Tuning a nanobody against a Megasphaera N-acetyltransferase

The target is an N-acetyltransferase from Megasphaera: MNLQYSPNKIWIENEEGKTVGEVDFFQDEQGDYDIVHTEVDDSMRGQGAAGRLVQAAADYIRSTGHQTKASCSYASRWFMRHKDYSDVYLP

The starting nanobody, numbered sequentially along its chain, is: EVQLVESGGGLVEAGGSLRLSCVASGLIVDGFSVAWFRQVPGQEREFVSHIRGSDGSTYYADSVKGRFTISRDNAKNAMYLQMNELKPDDTAVYYCAAGGDIPPRDVSPRRFLFWGQGTQVTVSS

A model of the two together, with the target as the first chain:
């Protein structure tokens, strides 16, 4: 599972180069983020892809020295389950 | 997976020039902060130059200012370091790195999530 990175999106491509999962996040004027969307194609069901995408976003945001809120409900629940990311999460 | 691959290092006489290249895959360099660091054995990595992700502005360590120029080619997903007027003190392994939006006063190795393997630059007197 190969993750691809841009400033506002992390995504998964299959072996054919097609996007099969993504997480979207945006910065505010203060530099903090909001994870706004998580989507995984049906072909990726059962592989933990959504969790891996949110974790990759959280790791990336932590590296910037900023924090994130989670308008995406999947991401919000993910942070509730991962207290080791409390330094990143703005509930 | 993210890979940053440096090239262009080598041996050059003092006063000479080299151009380092860093090609990225798995990461779109446009919008990321991208930087060059260098390291002499037994010392910590030293900041050299940086393009800030948010606005594309460039920054340089005082020791290289006026001699080195950082640039980016988004079409090739690459960044470069043009090094002119090289001095023996510029001898080091040069690393490219990428991270989120990093202001110049906060630039340190720990802020960069992705790193290349390094290319050796040796400047002879």
């Amino acid at each position: 599972m190969n993750l691809q990175y841009s400033p506002n999106k992390i995504w998964i491509e299959n072996e054919e180069g097609k996007t099969v999962g993504e997480v979207d996040f945006f910065q505010d004027e203060q530099g903090d983020y909001d994870i706004v969307h998580t989507e995984v194609d049906d072909s990726m069901r059962g592989q933990g892809a959504a969790g891996r995408l949110v974790q990759a976003a959280a790791d990336y945001i932590r590296s910037t020295g900023h924090q994130t809120k989670a308008s995406c409900s999947y991401a919000s629940r993910w942070f509730m389950r991962h207290k080791d990311y409390s330094d990143v999460y703005l509930p | 997976e993210v890979q940053l691959v440096e090239s262009g290092g080598g041996l050059v006489e003092a006063g000479g020039s080299l151009r380092l290249s860093c090609v990225a895959s798995g990461l779109i360099v446009d919008g990321f902060s991208v930087a060059w660091f260098r390291q002499v054995p037994g010392q910590e990595r030293e900041f050299v130059s940086h393009i800030r992700g948010s606005d594309g502005s460039t920054y340089y360590a005082d020791s290289v200012k006026g001699r080195f120029t950082i640039s980016r080619d988004n079409a090739k997903n690459a960044m470069y370091l043009q090094m002119n007027e090289l001095k023996p003190d510029d001898t080091a392994v040069y690393y490219c790195a990428a991270g989120g939006d990093i202001p110049p006063r906060d630039v340190s190795p720990r802020r960069f999530l992705f790193w290349g393997q390094g290319t050796q630059v040796t400047v002879s007197s």

None of these binders was made or tested; all structures and binding effects are predictions.

What do the nanobody mutations G26A and G100Q do, when Gly26 shares a backbone hydrogen bond with target Tyr5 and Gly100 grazes target Tyr60 and Thr64? They are predicted to diminish binding sharply. No reliable pose emerges, so crowding where the glycines sat is only a guess.

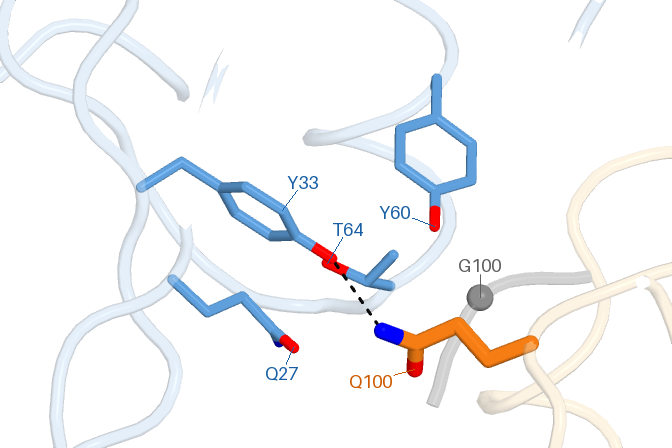
G100Q, old side chain gray and new orange, with target Gln27, Tyr33, Tyr60 and Thr64 in blue. Here and below, any dashes link polar atoms that lie close in one sampled model; some don't hold up in repeat predictions, and the text doesn't count them.

How does G26L, at that same backbone contact, fare with D30K, where Asp30 brushes target Pro7? This pair is predicted to diminish binding. The nanobody's placement is uncertain, leaving the cause open.

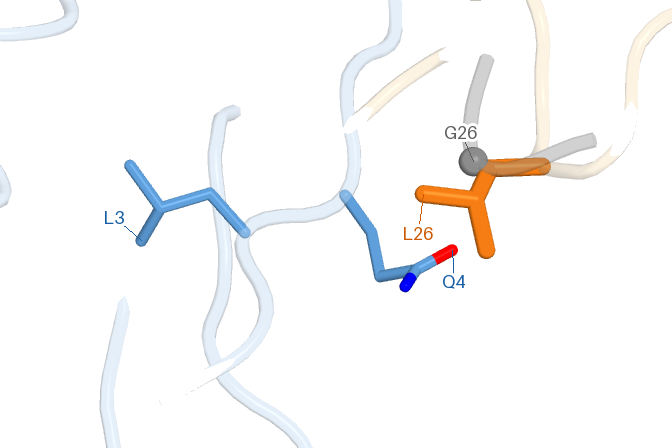
G26L overlaid on the earlier pose, beside target Leu3 and Gln4.

Binder Phe32 rests against target Tyr5, Ser6, Pro7 and Tyr60. What follows from F32D, together with G100V near target Thr64? Predicted binding is greatly diminished, with no dependable pose. A charge may suit this largely nonpolar patch poorly, or valine may not fit.

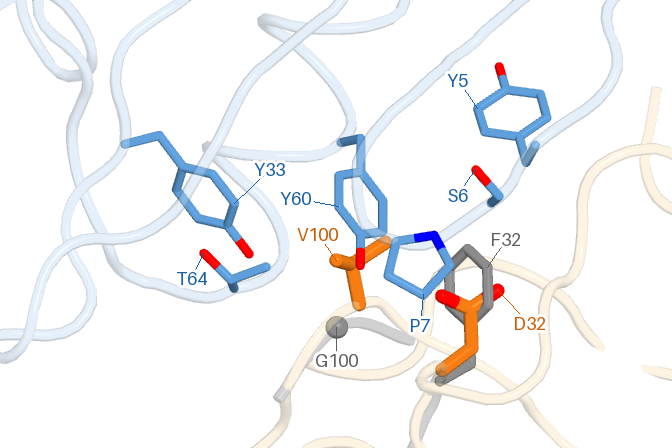
F32D and G100V overlaid on the earlier pose, with target Tyr5, Pro7 and Tyr60.

In CDR3, Gly99 skims target Tyr60, while Leu113 lies against target Tyr60 and Ser63. What about G99L with L113V? The mutations are predicted to diminish binding, and no trustworthy contacts explain why.

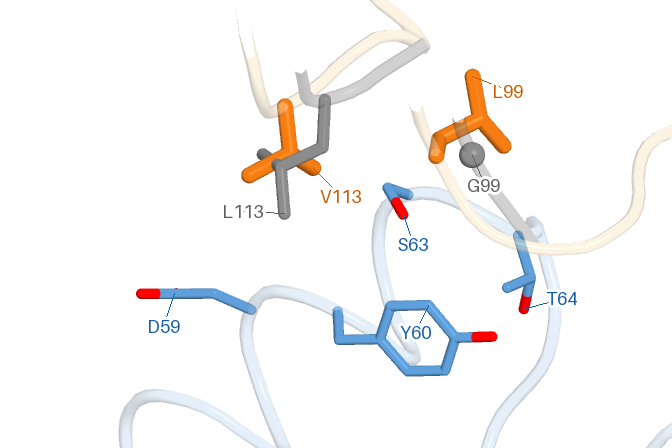
G99L and L113V near target Tyr60 and Ser63.

What if G26N, beside target Tyr5, accompanies P103V and P104Y, replacing CDR3 prolines that make no steady contact? This trial is predicted to boost binding greatly and becomes the current lead. Asn26 keeps the backbone bond, and also packs against and hydrogen-bonds to target Gln4. Val103 meets target Gln27, while Tyr104 bonds to the backbone of target Glu29 and Gln30 and leans on Gln30 and His66. Binder Asp101 gains a bond to His66. Either loop could account for the gain.

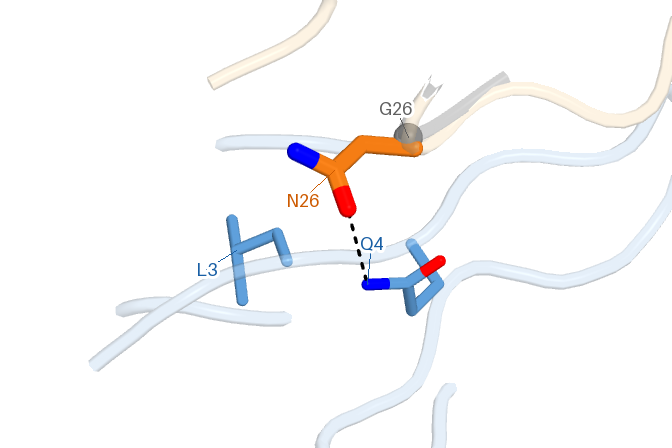
G26N beside target Leu3 and Gln4.

How does the current lead take F32L and G99F, given that Phe32 contacts target Tyr5 through Pro7 and both old residues reach target Tyr60? Modelled binding diminishes steeply. The pose is unresolved, but a ring at position 99 may be too bulky.

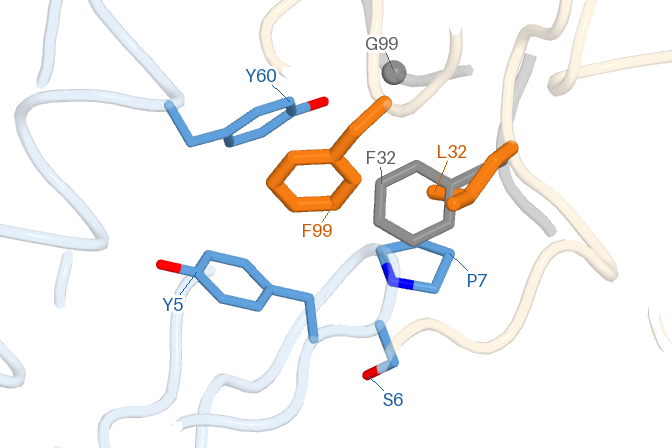
F32L and G99F with target Tyr5, Pro7 and Tyr60.

And F32V at that patch, paired with D101N, where Asp101 hydrogen-bonds to target Gln27 and His66? Together they are predicted to boost binding, and both enter the current lead. Val32 keeps only the Pro7 contact. Asn101 loses His66 but packs against Gln27 and bonds to it through both backbone and side chain, while neighboring CDR3 contacts shift. A neutral amide may suit Gln27 better, although neither mutation is tried alone.

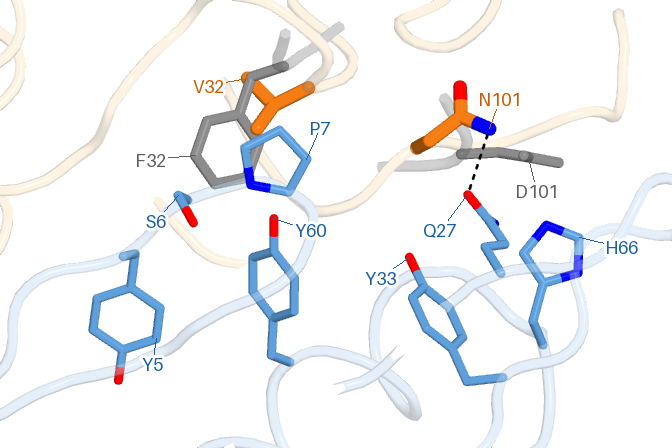
D101N and F32V with target Pro7, Gln27 and His66.

What happens when V32F restores the ring beside target Pro7 and G100Y replaces the glycine grazing target Tyr33, Tyr60 and Thr64? Binding is predicted to diminish severely, with no settled pose. Since earlier leads accommodate Phe32, Tyr100 is the likelier cause.

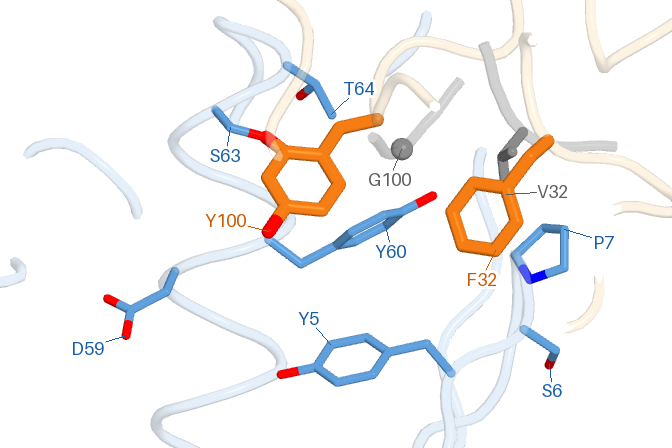
G100Y and V32F near target Pro7, Tyr60 and Thr64.

Binder Asp30 lightly touches target Pro7, and Ile102 sits against target Thr64. Where do D30N and I102S take the design? They are predicted to boost binding and are carried into the current lead. Asn30 remains peripheral, whereas Ser102 keeps the packing and adds hydrogen bonds to the Thr64 backbone and target His66. Its small hydroxyl side chain plausibly explains the gain, despite lost packing at target Gly31 and Gly65.

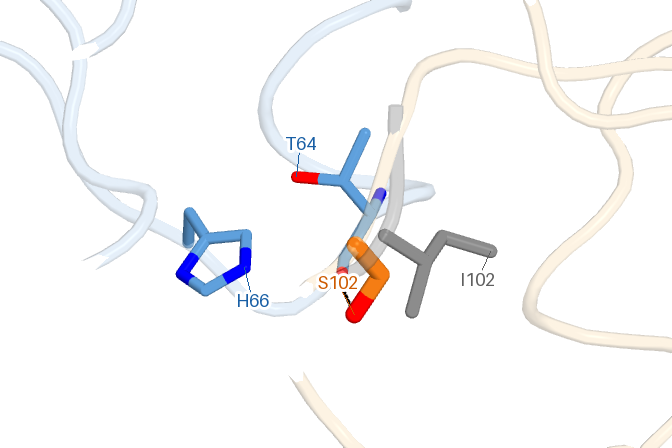
I102S beside target Thr64 and His66.

What comes of G100Y, N101L and R111N, when Gly100 lies near target Tyr60, Asn101 bonds to target Gln27 and Arg111 rests on target Thr64? The trio is predicted to diminish binding heavily and yields no reliable pose. Leucine cannot make the amide's hydrogen bond, and tyrosine may crowd the loop.

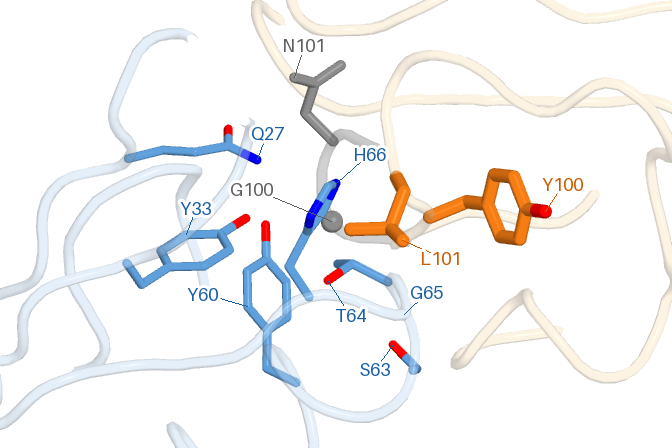
N101L and G100Y overlaid on the earlier pose, with target Gln27, Tyr60 and Thr64.

Binder Ile28 pairs its backbone with target Tyr5 and touches Ser6 and Trp11, while binder Tyr104 covers target Gly65 and His66. What is the effect of I28V with Y104L? Predicted binding is essentially unchanged, so the current lead stays. Val28 loses Trp11, but Leu104 keeps both contacts, suggesting that this packing needs no aromatic ring.

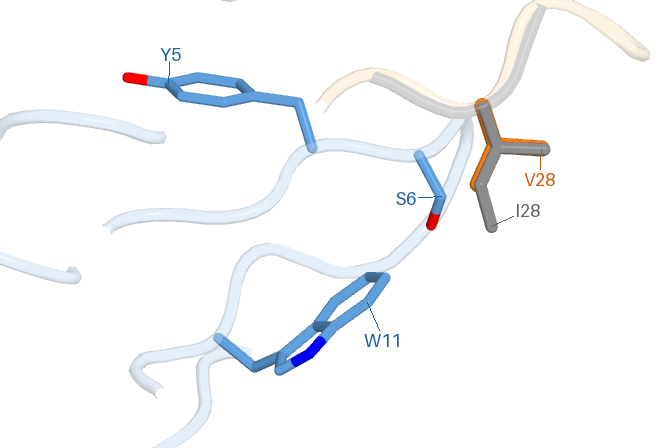
I28V with target Tyr5, Ser6 and Trp11.

What about I28T at that site, alongside L113F, where Leu113 leans on target Tyr60? This trial is predicted to diminish binding sharply. Thr28 loses target Trp11, while Phe113 reaches target Asp59, Tyr60 and Ser63. Valine also loses Trp11 without evident cost, so threonine's polarity or phenylalanine's bulk seems a better explanation.

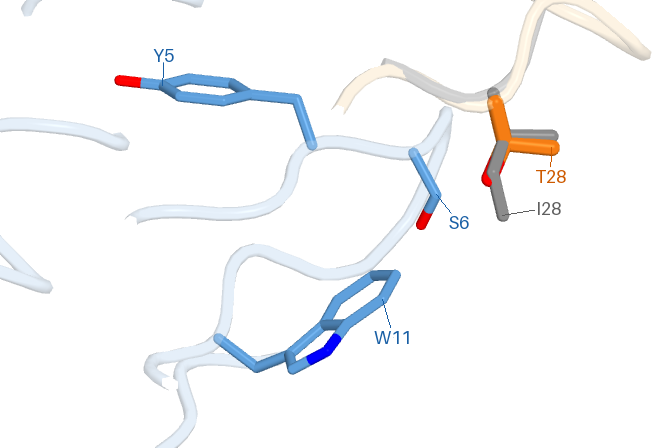
I28T with target Tyr5, Ser6 and Trp11.

Binder Asn26 bonds to target Gln4 and Tyr5, binder Leu27 touches Tyr5, and Asn101 holds target Gln27. How do N26S, L27I and N101S fare? Expected binding is much diminished. No clear pose emerges, though the serines may be too short to replace the amides.

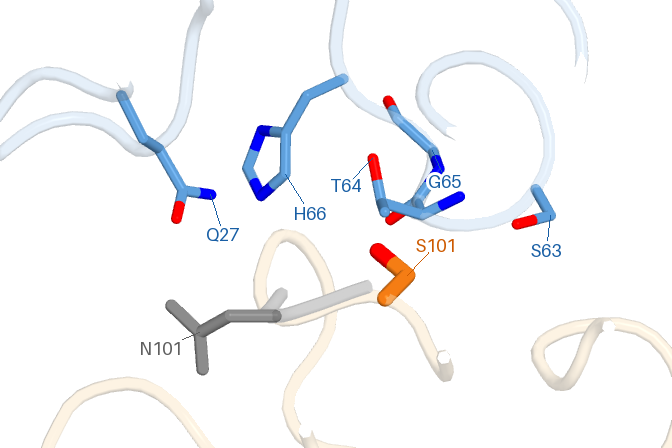
N101S overlaid on the earlier pose, near target Gln27 and His66.

What if N101D alters that Gln27 partner while V103T replaces a valine that rests on target Gln30 and His66 and bonds to His66 through its backbone? The pair is predicted to diminish binding strongly. Thr103 adds bonds to His66 and the Gln30 backbone, but binder Ser102 loses its His66 bond. Asp101 bonds only through its backbone, to target Gln27 and Tyr33. The new bonds apparently fail to offset the lost ones or the added charge.

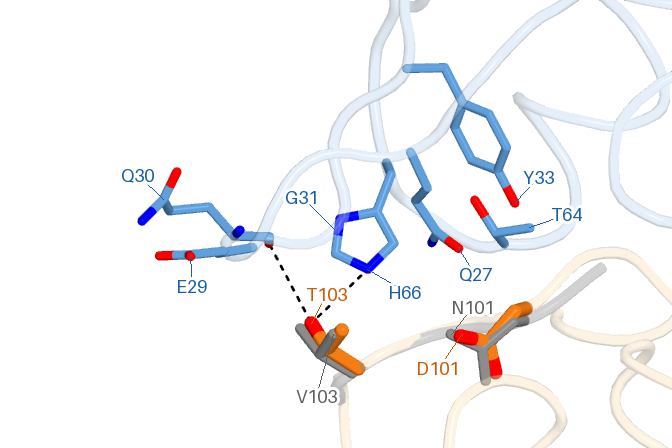
V103T and N101D with target Gln27, Gln30, Tyr33 and His66.

How does CDR3 respond to N101S, S102A and Y104A, which replace residues bonding to target Gln27, Thr64 and His66 and covering Gly65? Computed binding diminishes greatly, and the pose is uncertain. Trimming these side chains probably removes too much of the loop's grip.

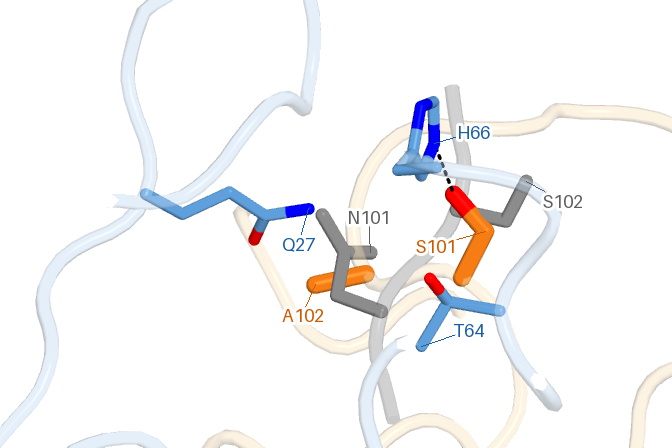
N101S and S102A with target Gln27, Thr64 and His66.

And G100P, N101I and Y104W, at residues facing target Tyr60, Gln27 and His66 respectively? They are predicted to diminish binding severely. Without a dependable pose, proline's rigidity and the missing amide are only suspects.

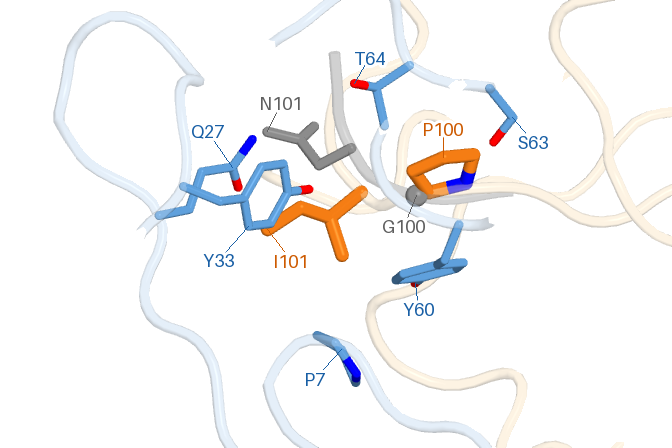
N101I and G100P near target Gln27, Tyr33 and Tyr60.

Binder Leu27 and Val32 contact target Tyr5 and Pro7 respectively, and Gly100 skims target Tyr33, Tyr60 and Thr64. What do L27W, V32M and G100F bring? Predicted binding diminishes steeply, with no convincing placement. All three add bulk, so crowding is plausible.

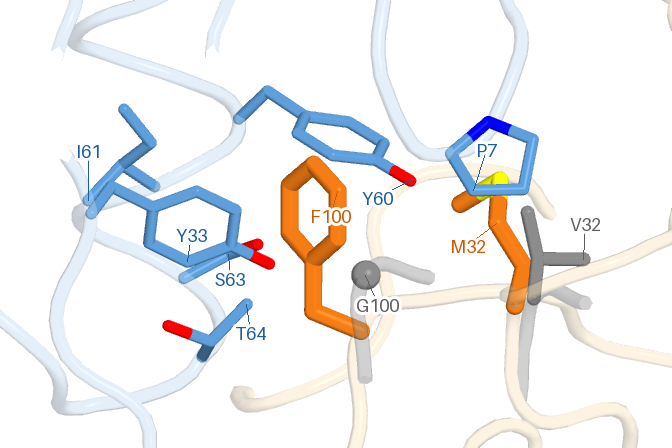
G100F and V32M overlaid on the earlier pose, with target Pro7, Tyr33 and Tyr60.

What results from N26G, at the contact with target Gln4, and V103R, at target Gln30 and His66? The combination is predicted to diminish binding. Gly26 keeps only its backbone bond to target Tyr5. Arg103 retains valine's contacts, reaches target Glu29 and Gly31, and bonds to the Glu29 backbone. Losing Gln4 may outweigh these additions, though arginine could carry its own cost.

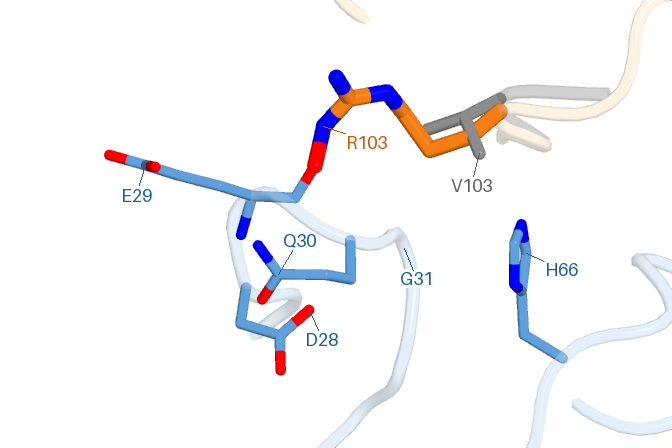
V103R with target Glu29, Gln30, Gly31 and His66.

The best design carries G26N, D30N, F32V, D101N, I102S, P103V and P104Y, which together are predicted to boost binding greatly over the start: EVQLVESGGGLVEAGGSLRLSCVASNLIVNGVSVAWFRQVPGQEREFVSHIRGSDGSTYYADSVKGRFTISRDNAKNAMYLQMNELKPDDTAVYYCAAGGNSVYRDVSPRRFLFWGQGTQVTVSS

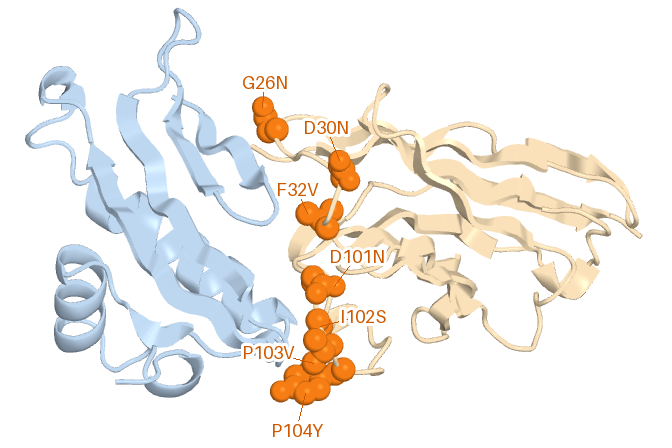
The final complex, target pale blue and binder pale orange, with mutated side chains as orange spheres.

The predictions favor a binder that holds two patches. In CDR1, positions 26 and 28 pair their backbones with target Tyr5, an amide at 26 engages target Gln4, and aliphatic side chains at 27, 28 and 32 cover target Tyr5, Ser6, Pro7 and Trp11. In CDR3, they favor a neutral amide at 101 for target Gln27, a small hydroxyl at 102 for target Thr64 and His66, and valine at 103 with tyrosine or leucine at 104 around His66. Binder Val2, Arg111, Leu113 and Phe114 add packing across target Tyr5, Tyr60 and Thr64.

The predictions disfavor replacing binder Gly99, Gly100, Asn101 or Leu113, although each such change comes with other mutations. They also caution against adding contacts at the expense of established hydrogen bonds.